A tryptophan is the most distinctive residue at this site on CsrA, the carbon storage regulator of Pseudomonas. It sits in a loop beside strands rich in leucine and valine, and our binder, a nanobody, starts out covering both features. The structures are predictions, and every shift in binding comes from a computational model judging them, with nothing measured.

The target sequence: MGYLVKNFSSGQSVSITLAEDADCLELAKRMAGTGIRINTIKAKASNARIGFHAPAGLTPKKHYDDHLREGFLALTRKVDEAICITIQPWADPQAALLSLKREGIWVVFFGPHNGGIKLLIQAPQELLVLREELVR

The starting nanobody: EVQLVESGGGQVETGGSLRLSCQASGSILSFNQMAWFRQRPGKEREFVATIANIGNRITYGSSVKGRFTISRDNAKSTVYLQMNSLKPEDTAVYYCYAYSPDRISWGQGTQVTVSS

In silico complex, binder last:
């Protein structure tokens, strides 16, 4: 489990993709368990500081432009709030990881606005993107 | 809070058909995915079928593919499960599931019993 912190201006994005040497069997197990946690550390002026807790083999990479726009999941997080990305209850973990390898996870950040950051998330349908307070 | 209410369960003979309905108290378009799960006696809850709100992506569990069809009527805020060629092993409580990043809802379930 790695932890990275990155700063974003409105409209900037992150991609989360498999590293070249990722252990896909172990990674599928980790994604079915704790998954990825993305939290808002700070949200001031035109900037947000975002934390990423991700299993080994997943690499967050910052981009200075937004990702493609259709099919995004949308939600808002305030400072100290998080989202979790795990595997949907209907999906097989290995199939979900293949989709993750093919598509990646893309998150676009907008704001701050009203003390929060808006996230637009494009992820394979096999992944469960959820407000942390709803995680069981 | 969106409530999900399943109906259409009952007793049916092997080879028969049933149509389950899941009525949402609000618009199902506020969710990203709708699904059916089932729980057989003494077993863990298992996936049956899912339908995405966008892109018309549908996925079935391997044990029901070709026999069950998931569909939706957005105007009625309802998701359906058409179950054909029923087998005794389809006997279970069937649950409706609705997902978005902001909320997950489960229905109370409807019993399906398939007799020999």
């Amino acid at each position: 489990m790695g932890y990275l912190v990155k700063n974003f201006s409105s409209g900037q994005s992150v991609s989360i993709t498999l590293a070249e040497d990722a252990d896909c069997l172990e990674l599928a197990k980790r994604m079915a368990g704790t998954g990825i946690r993305i939290n808002t550390i700070k949200a001031k002026a035109s900037n947000a500081r975002i934390g990423f807790h991700a299993p080994a083999g997943l690499t967050p990479k910052k981009h200075y432009d937004d990702h493609l726009r259709e099919g995004f999941l949308a939600l808002t997080r305030k400072v100290d709030e998080a989202i979790c990305i795990t595997i949907q209850p209907w999906a097989d973990p290995q199939a979900a990881l293949l989709s993750l390898k093919r598509e990646g996870i893309w998150v676009v950040f907008f704001g701050p606005h009203n003390g929060g950051i808006k996230l637009l998330i494009q992820a394979p349908q096999e992944l469960l993107v959820l407000r942390e307070e709803l995680v069981r | 809070e969106v409530q999900l209410v399943e109906s259409g369960g009952g007793q049916v003979e092997t080879g028969g058909s049933l149509r389950l309905s899941c009525q949402a108290s609000g618009s199902i378009l506020s969710f990203n995915q709708m699904a059916w799960f089932r729980q057989r006696p003494g077993k863990e809850r298992e996936f049956v079928a899912t339908i995405a709100n966008i892109g018309n992506r549908i996925t079935y569990g391997s044990s029901v593919k070709g026999r069950f069809t998931i569909s939706r009527d957005n105007a009625k805020s309802t998701v359906y499960l058409q179950m054909n060629s029923l087998k005794p092993e389809d006997t279970a409580v069937y649950y409706c599931y609705a997902y978005s990043p902001d909320r997950i809802s489960w229905g109370q379930g409807t019993q399906v019993t398939v007799s020999s």

Numbering runs sequentially along each chain, without an antibody scheme. The binder's Gln33, Phe37, Phe47, Thr50 and Thr59 surround that tryptophan, the target's Trp90, while CDR3 meets the target strand from Leu128 to Arg131. Each round changes the parent sequence, meaning the best design so far.

## Round 1: Arg57 and Asp102

Changing Arg57 to Asp and Asp102 to Glu seems to diminish predicted affinity sharply. In CDR2, the short Asp gives up Arg57's contact with the target's Gln125. In CDR3, the longer Glu reaches the target's Leu75 and keeps a backbone hydrogen bond to Arg131, but loses the salt bridge to it. The binder's Gln33 also loses its hydrogen bonds. Either change could be responsible.

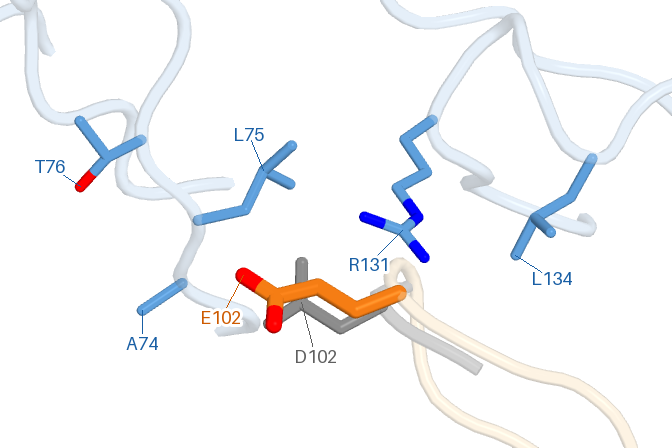
Asp102 to Glu near the target's Leu75 and Arg131, with the old side chain gray, the new one orange and target residues blue. Each close-up shows one of several predicted models, with close polar atoms joined by dashes; the text counts only contacts that most of the models share.

## Round 2: Tyr99

When you put Arg in place of Tyr99, predicted affinity falls steeply. This CDR3 tyrosine lies against the target's Leu128 and Val129 and hydrogen bonds to the Val129 backbone. The variant cannot be placed reliably, perhaps because a charge suits that greasy strand poorly.

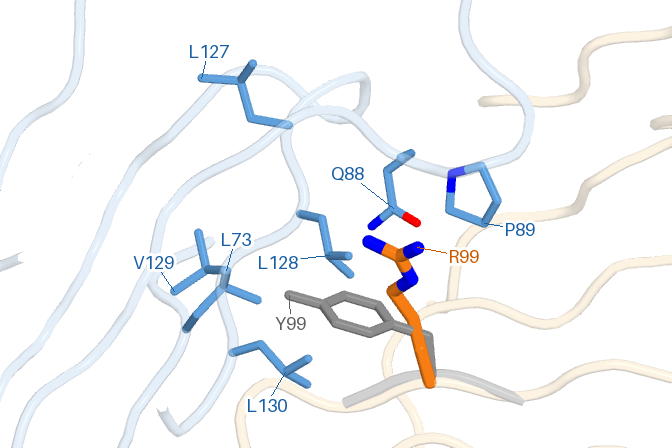
Tyr99 to Arg, laid onto the parent's pose, near the target's Leu128 and Val129.

## Round 3: Gly55 and Ile58

The pair Gly55 to Asp and Ile58 to Thr seems not to matter for modelled binding. Neither CDR2 position holds a lasting contact with the target before or after, which probably explains the tolerance. The parent stays.

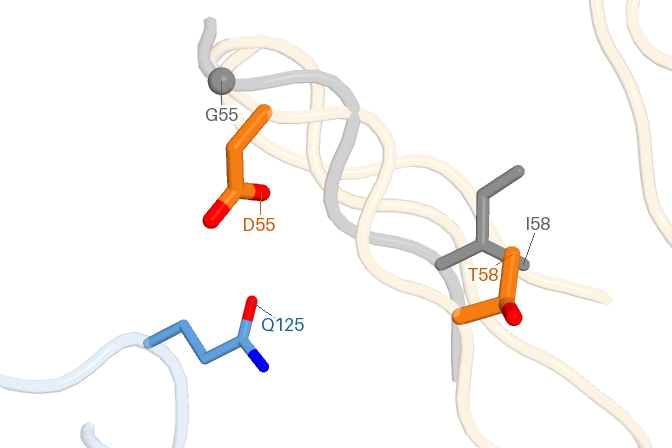
Gly55 to Asp and Ile58 to Thr, shown with the target's Gln125.

## Round 4: Pro101 and Arg103

The outcome of Pro101 to Arg with Arg103 to Ser is a large loss in predicted engagement. In CDR3, Pro101 rests on the target's Leu73 and Leu75 and forms a backbone-to-backbone hydrogen bond with Arg131, while Arg103 only grazes Leu134. The variant has no trustworthy pose. Putting a charge against the leucines is the likelier cause, though this pair cannot establish that.

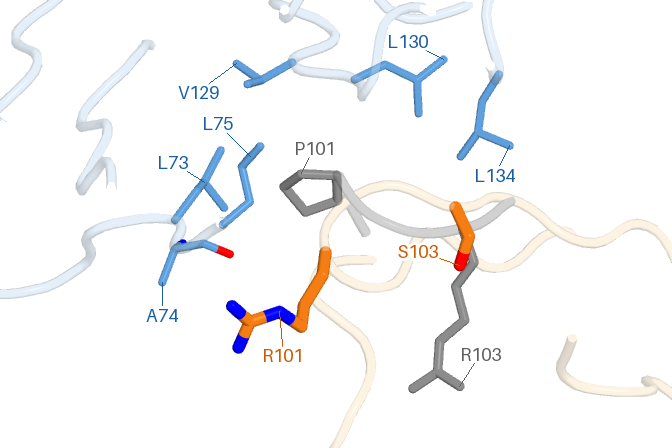
Pro101 to Arg and Arg103 to Ser, laid onto the parent's pose, near the target's Leu73, Leu75 and Leu134.

## Round 5: Thr50

For Thr50 to Val, predicted binding is higher. Both side chains touch the target's Trp90 from CDR2. Valine has nearly the same shape, with a methyl replacing the hydroxyl, and so plausibly makes a better neighbor for the aromatic ring. Val50 joins the parent sequence.

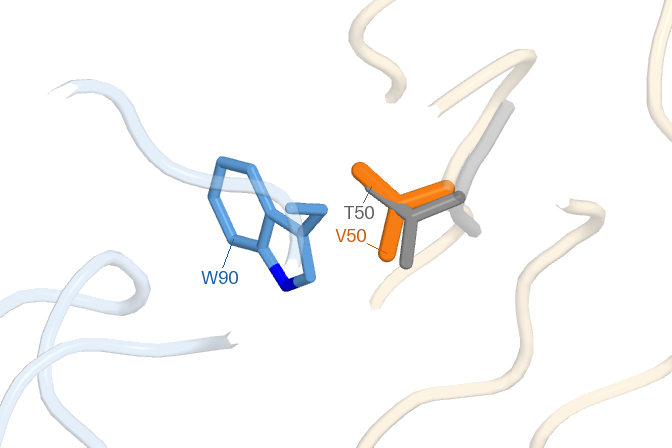
Thr50 to Val beside the target's Trp90.

## Round 6: Tyr99 and Ile104

With Tyr99 to Ile and Ile104 to Leu, the binder is expected to bind far more weakly than its parent. Leu104 keeps CDR3's contact with the target's Leu130, but Ile99 only brushes Leu128 and loses the hydrogen bond to Val129. The binder's Phe37 and Tyr97 also lose contacts with the target's Pro89 and Gln88, respectively, suggesting a wider disturbance.

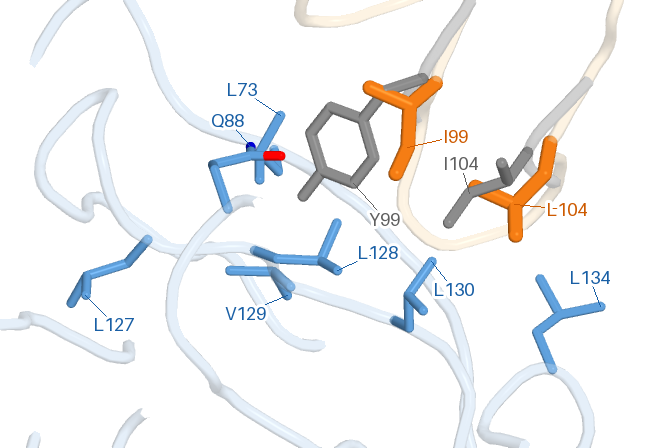
Tyr99 to Ile and Ile104 to Leu along the target's Leu128, Val129 and Leu130.

## Round 7: Tyr99 and Ile104

Changing Tyr99 to Ala and Ile104 to Gly seems to cut predicted affinity severely. Together they strip away much of the surface covering the target's Leu128, Val129 and Leu130, and no dependable complex emerges. Their separate effects are unknown.

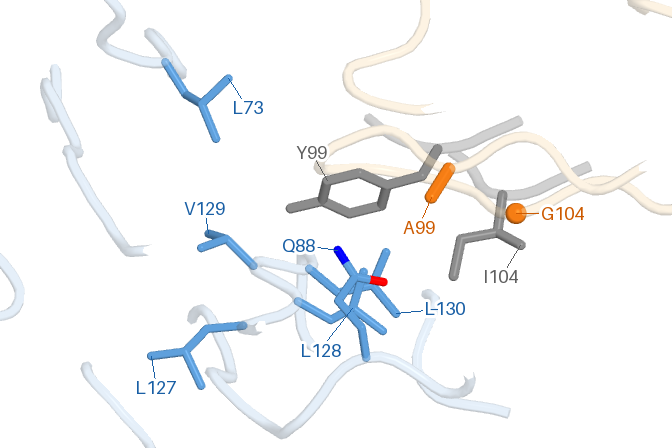
Tyr99 to Ala and Ile104 to Gly, with the target's Leu128, Val129 and Leu130.

## Round 8: Pro101

When you swap Pro101 for Gly, computed affinity plunges. Proline nestles against the target's Leu73, Leu75 and Val129, whereas glycine only skims Leu73 and Val129. Backbone hydrogen bonds to the target's Arg131 disappear, and the binder's Arg103 ends up near that like charge. The ring probably supplies both nonpolar surface and a fixed loop shape.

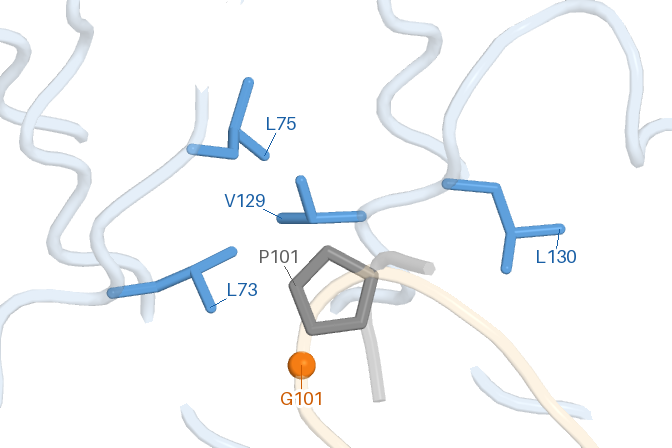
Pro101 to Gly near the target's Leu73, Leu75 and Val129.

## Round 9: Tyr99

Tyr99 to Gln appears to hurt modelled binding badly. Glutamine keeps the hydrogen bond to the target's Val129 backbone and touches Leu128 and Leu130, so that bond alone is not enough. The trouble may lie further off, where the binder's Gln33 and Phe37 stop leaning on Trp90.

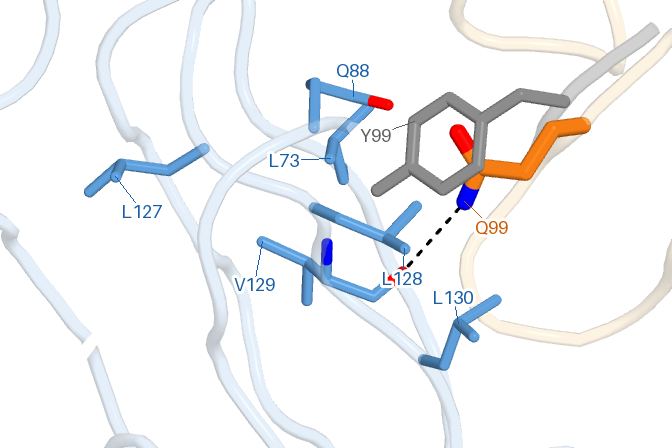
Tyr99 to Gln beside the target's Leu128, Val129 and Leu130.

## Round 10: Val50 and Tyr99

The outcome of Val50 to Ile with Tyr99 to Phe is a heavy predicted loss. Isoleucine adds bulk where valine meets the target's Trp90, and phenylalanine lacks the hydroxyl that likely bonds to Val129. With the variant's placement uncertain, neither can be singled out.

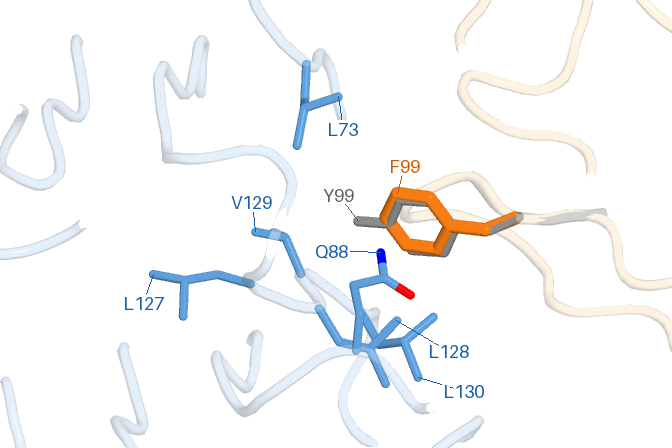
Tyr99 to Phe near the target's Leu128 and Val129.

## Round 11: Met34 and Tyr99

For Met34 to Leu with Tyr99 to Pro, predicted binding is higher. Position 34, in CDR1, makes no stable target contact either way. Pro99 merely brushes the target's Gln88 and Leu128, giving up the hydrogen bond to Val129. The binder's Arg57 gains a salt bridge to the target's Glu103, while Asp102 loses its bridge to Arg131.

These contacts do not readily explain the gain. Proline may stiffen CDR3 usefully, or leucine may adjust the nanobody's core. Both are carried forward.

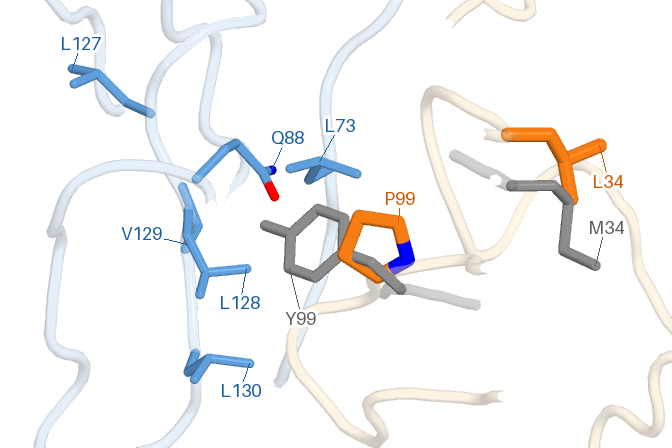
Tyr99 to Pro and Met34 to Leu, with the target's Gln88 and Leu128.

## Round 12: Val50 and Pro99

With Val50 to Thr and Pro99 to Tyr, the binder is predicted to bind much more weakly than its parent. Tyrosine recovers its contacts with the target's Leu128 and Val129. Threonine still touches Trp90 but no longer Gln125, and the binder's Arg57 loses salt bridges to the target's Glu103 and Glu126. Round 5 already favored valine, so proline's share is unclear.

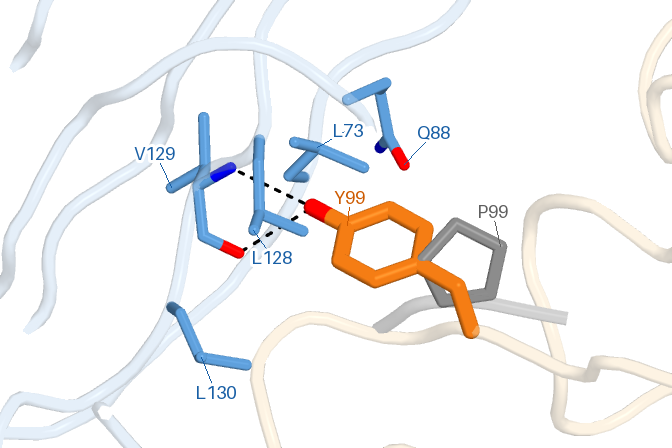
Pro99 to Tyr near the target's Gln88, Leu128 and Val129.

## Round 13: Phe31

Phe31 to Tyr seems to leave predicted affinity intact. Either CDR1 ring makes only glancing contact with the target's Leu73, and the added hydroxyl finds no target partner. The parent keeps Phe31.

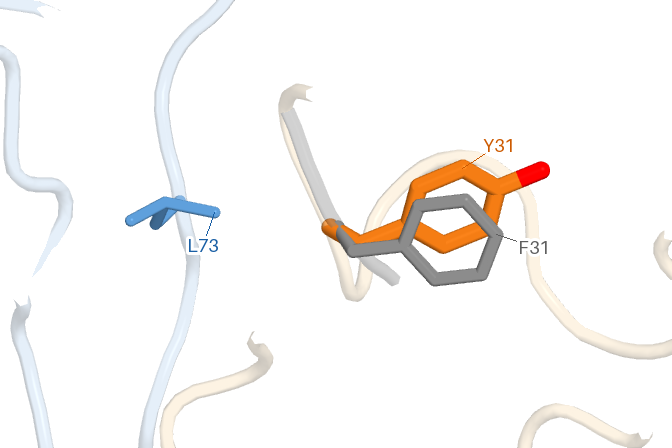
Phe31 to Tyr near the target's Leu73.

## Round 14: Pro101

When you put Val in place of Pro101, modelled affinity falls a long way. Valine preserves the contacts with the target's Leu73, Leu75 and Val129, and the backbone bond with Arg131. The binder's neighboring Asp102, however, trades its own backbone bond to Arg131 for a salt bridge. With so much retained, the loss may reflect proline's ability to hold the loop in shape.

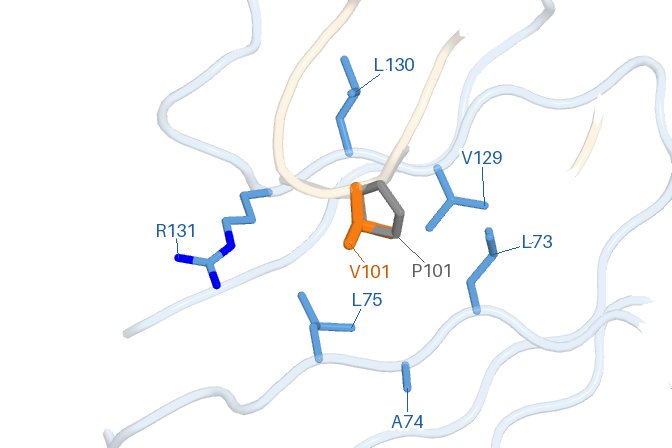
Pro101 to Val among the target's Leu73, Leu75, Val129 and Arg131.

## Round 15: Val50

Val50 to Asp looks very harmful to predicted binding. Aspartate still touches the target's Trp90 and adds a hydrogen bond to Gln125, but the binder's Gln33 and Thr59 lose their hold on Trp90, and Phe37 leaves Pro89. Burying a charge beside the ring probably costs more than the new contacts repay.

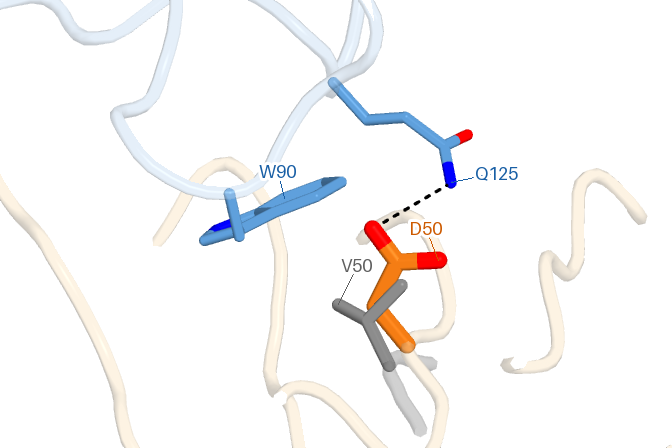
Val50 to Asp beside the target's Trp90 and Gln125.

## Round 16: Ser30 and Asn56

The outcome of Ser30 to Asn with Asn56 to Gly is an improvement in predicted engagement. In CDR1, serine only grazes the target's Leu73, while the longer asparagine touches Ala74 and hydrogen bonds to its backbone. Position 56, in CDR2, has no consistent target contact either way. The binder's Pro99 settles against the target's Gln88, though Arg57 loses its bridge to Glu103. The new hydrogen bond is a plausible cause, but glycine may contribute, and both enter the parent sequence.

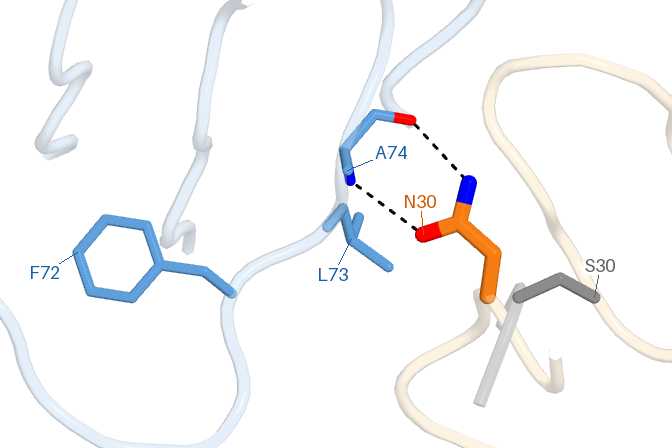
Ser30 to Asn beside the target's Leu73 and Ala74.

## Round 17: Ser100

For Ser100 to Leu, computed binding is lower. Both CDR3 side chains only skim the target's Val129 and Leu130, so the extra bulk buys nothing. The binder's Asn30 loses its bond to Ala74 and Pro99 slips off Gln88, suggesting a shift in the fit.

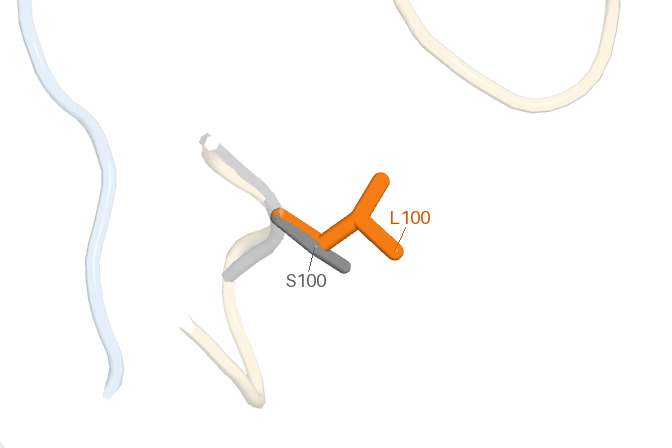
Ser100 to Leu, with no target residue close enough to be drawn.

## What this target wants

The best design is the one from round 16, carrying Asn30, Leu34, Val50, Gly56 and Pro99. It is predicted to bind far better than the start, with a confidently modelled interface.

Its sequence: EVQLVESGGGQVETGGSLRLSCQASGSILNFNQLAWFRQRPGKEREFVAVIANIGGRITYGSSVKGRFTISRDNAKSTVYLQMNSLKPEDTAVYYCYAPSPDRISWGQGTQVTVSS

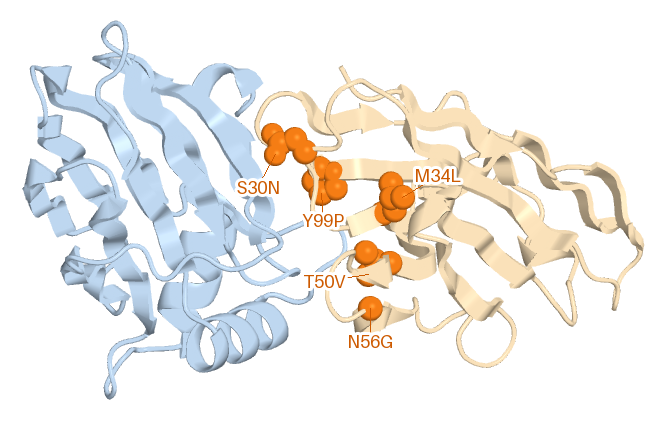
The final complex, with the target pale blue, the binder pale orange and side chains that differ from the start as orange spheres.

The predictions favor a mostly nonpolar cradle around the target's Pro89 and Trp90, built from the binder's Phe37, Phe47, Thr59, Tyr97 and a small hydrophobic Val50. Along the target's strands, they favor Pro101 against Leu73, Leu75 and Val129, and an aliphatic side chain at binder position 104 against Leu130. Position 99 does best as proline, tested only alongside Leu34.

Polar contacts complete the modelled interface. The binder's Asn30 bonds to the Ala74 backbone, Gln33 to Trp90 and Gln125, Tyr97 to Gln88, and the backbone at 101 and 102 to Arg131, while Arg57 pairs with the target's Glu126.

In the binder, the predictions argue against Asp at 50, Arg or Gln at 99, bulky Leu at 100, and replacing Pro101, even with a residue that keeps its contacts.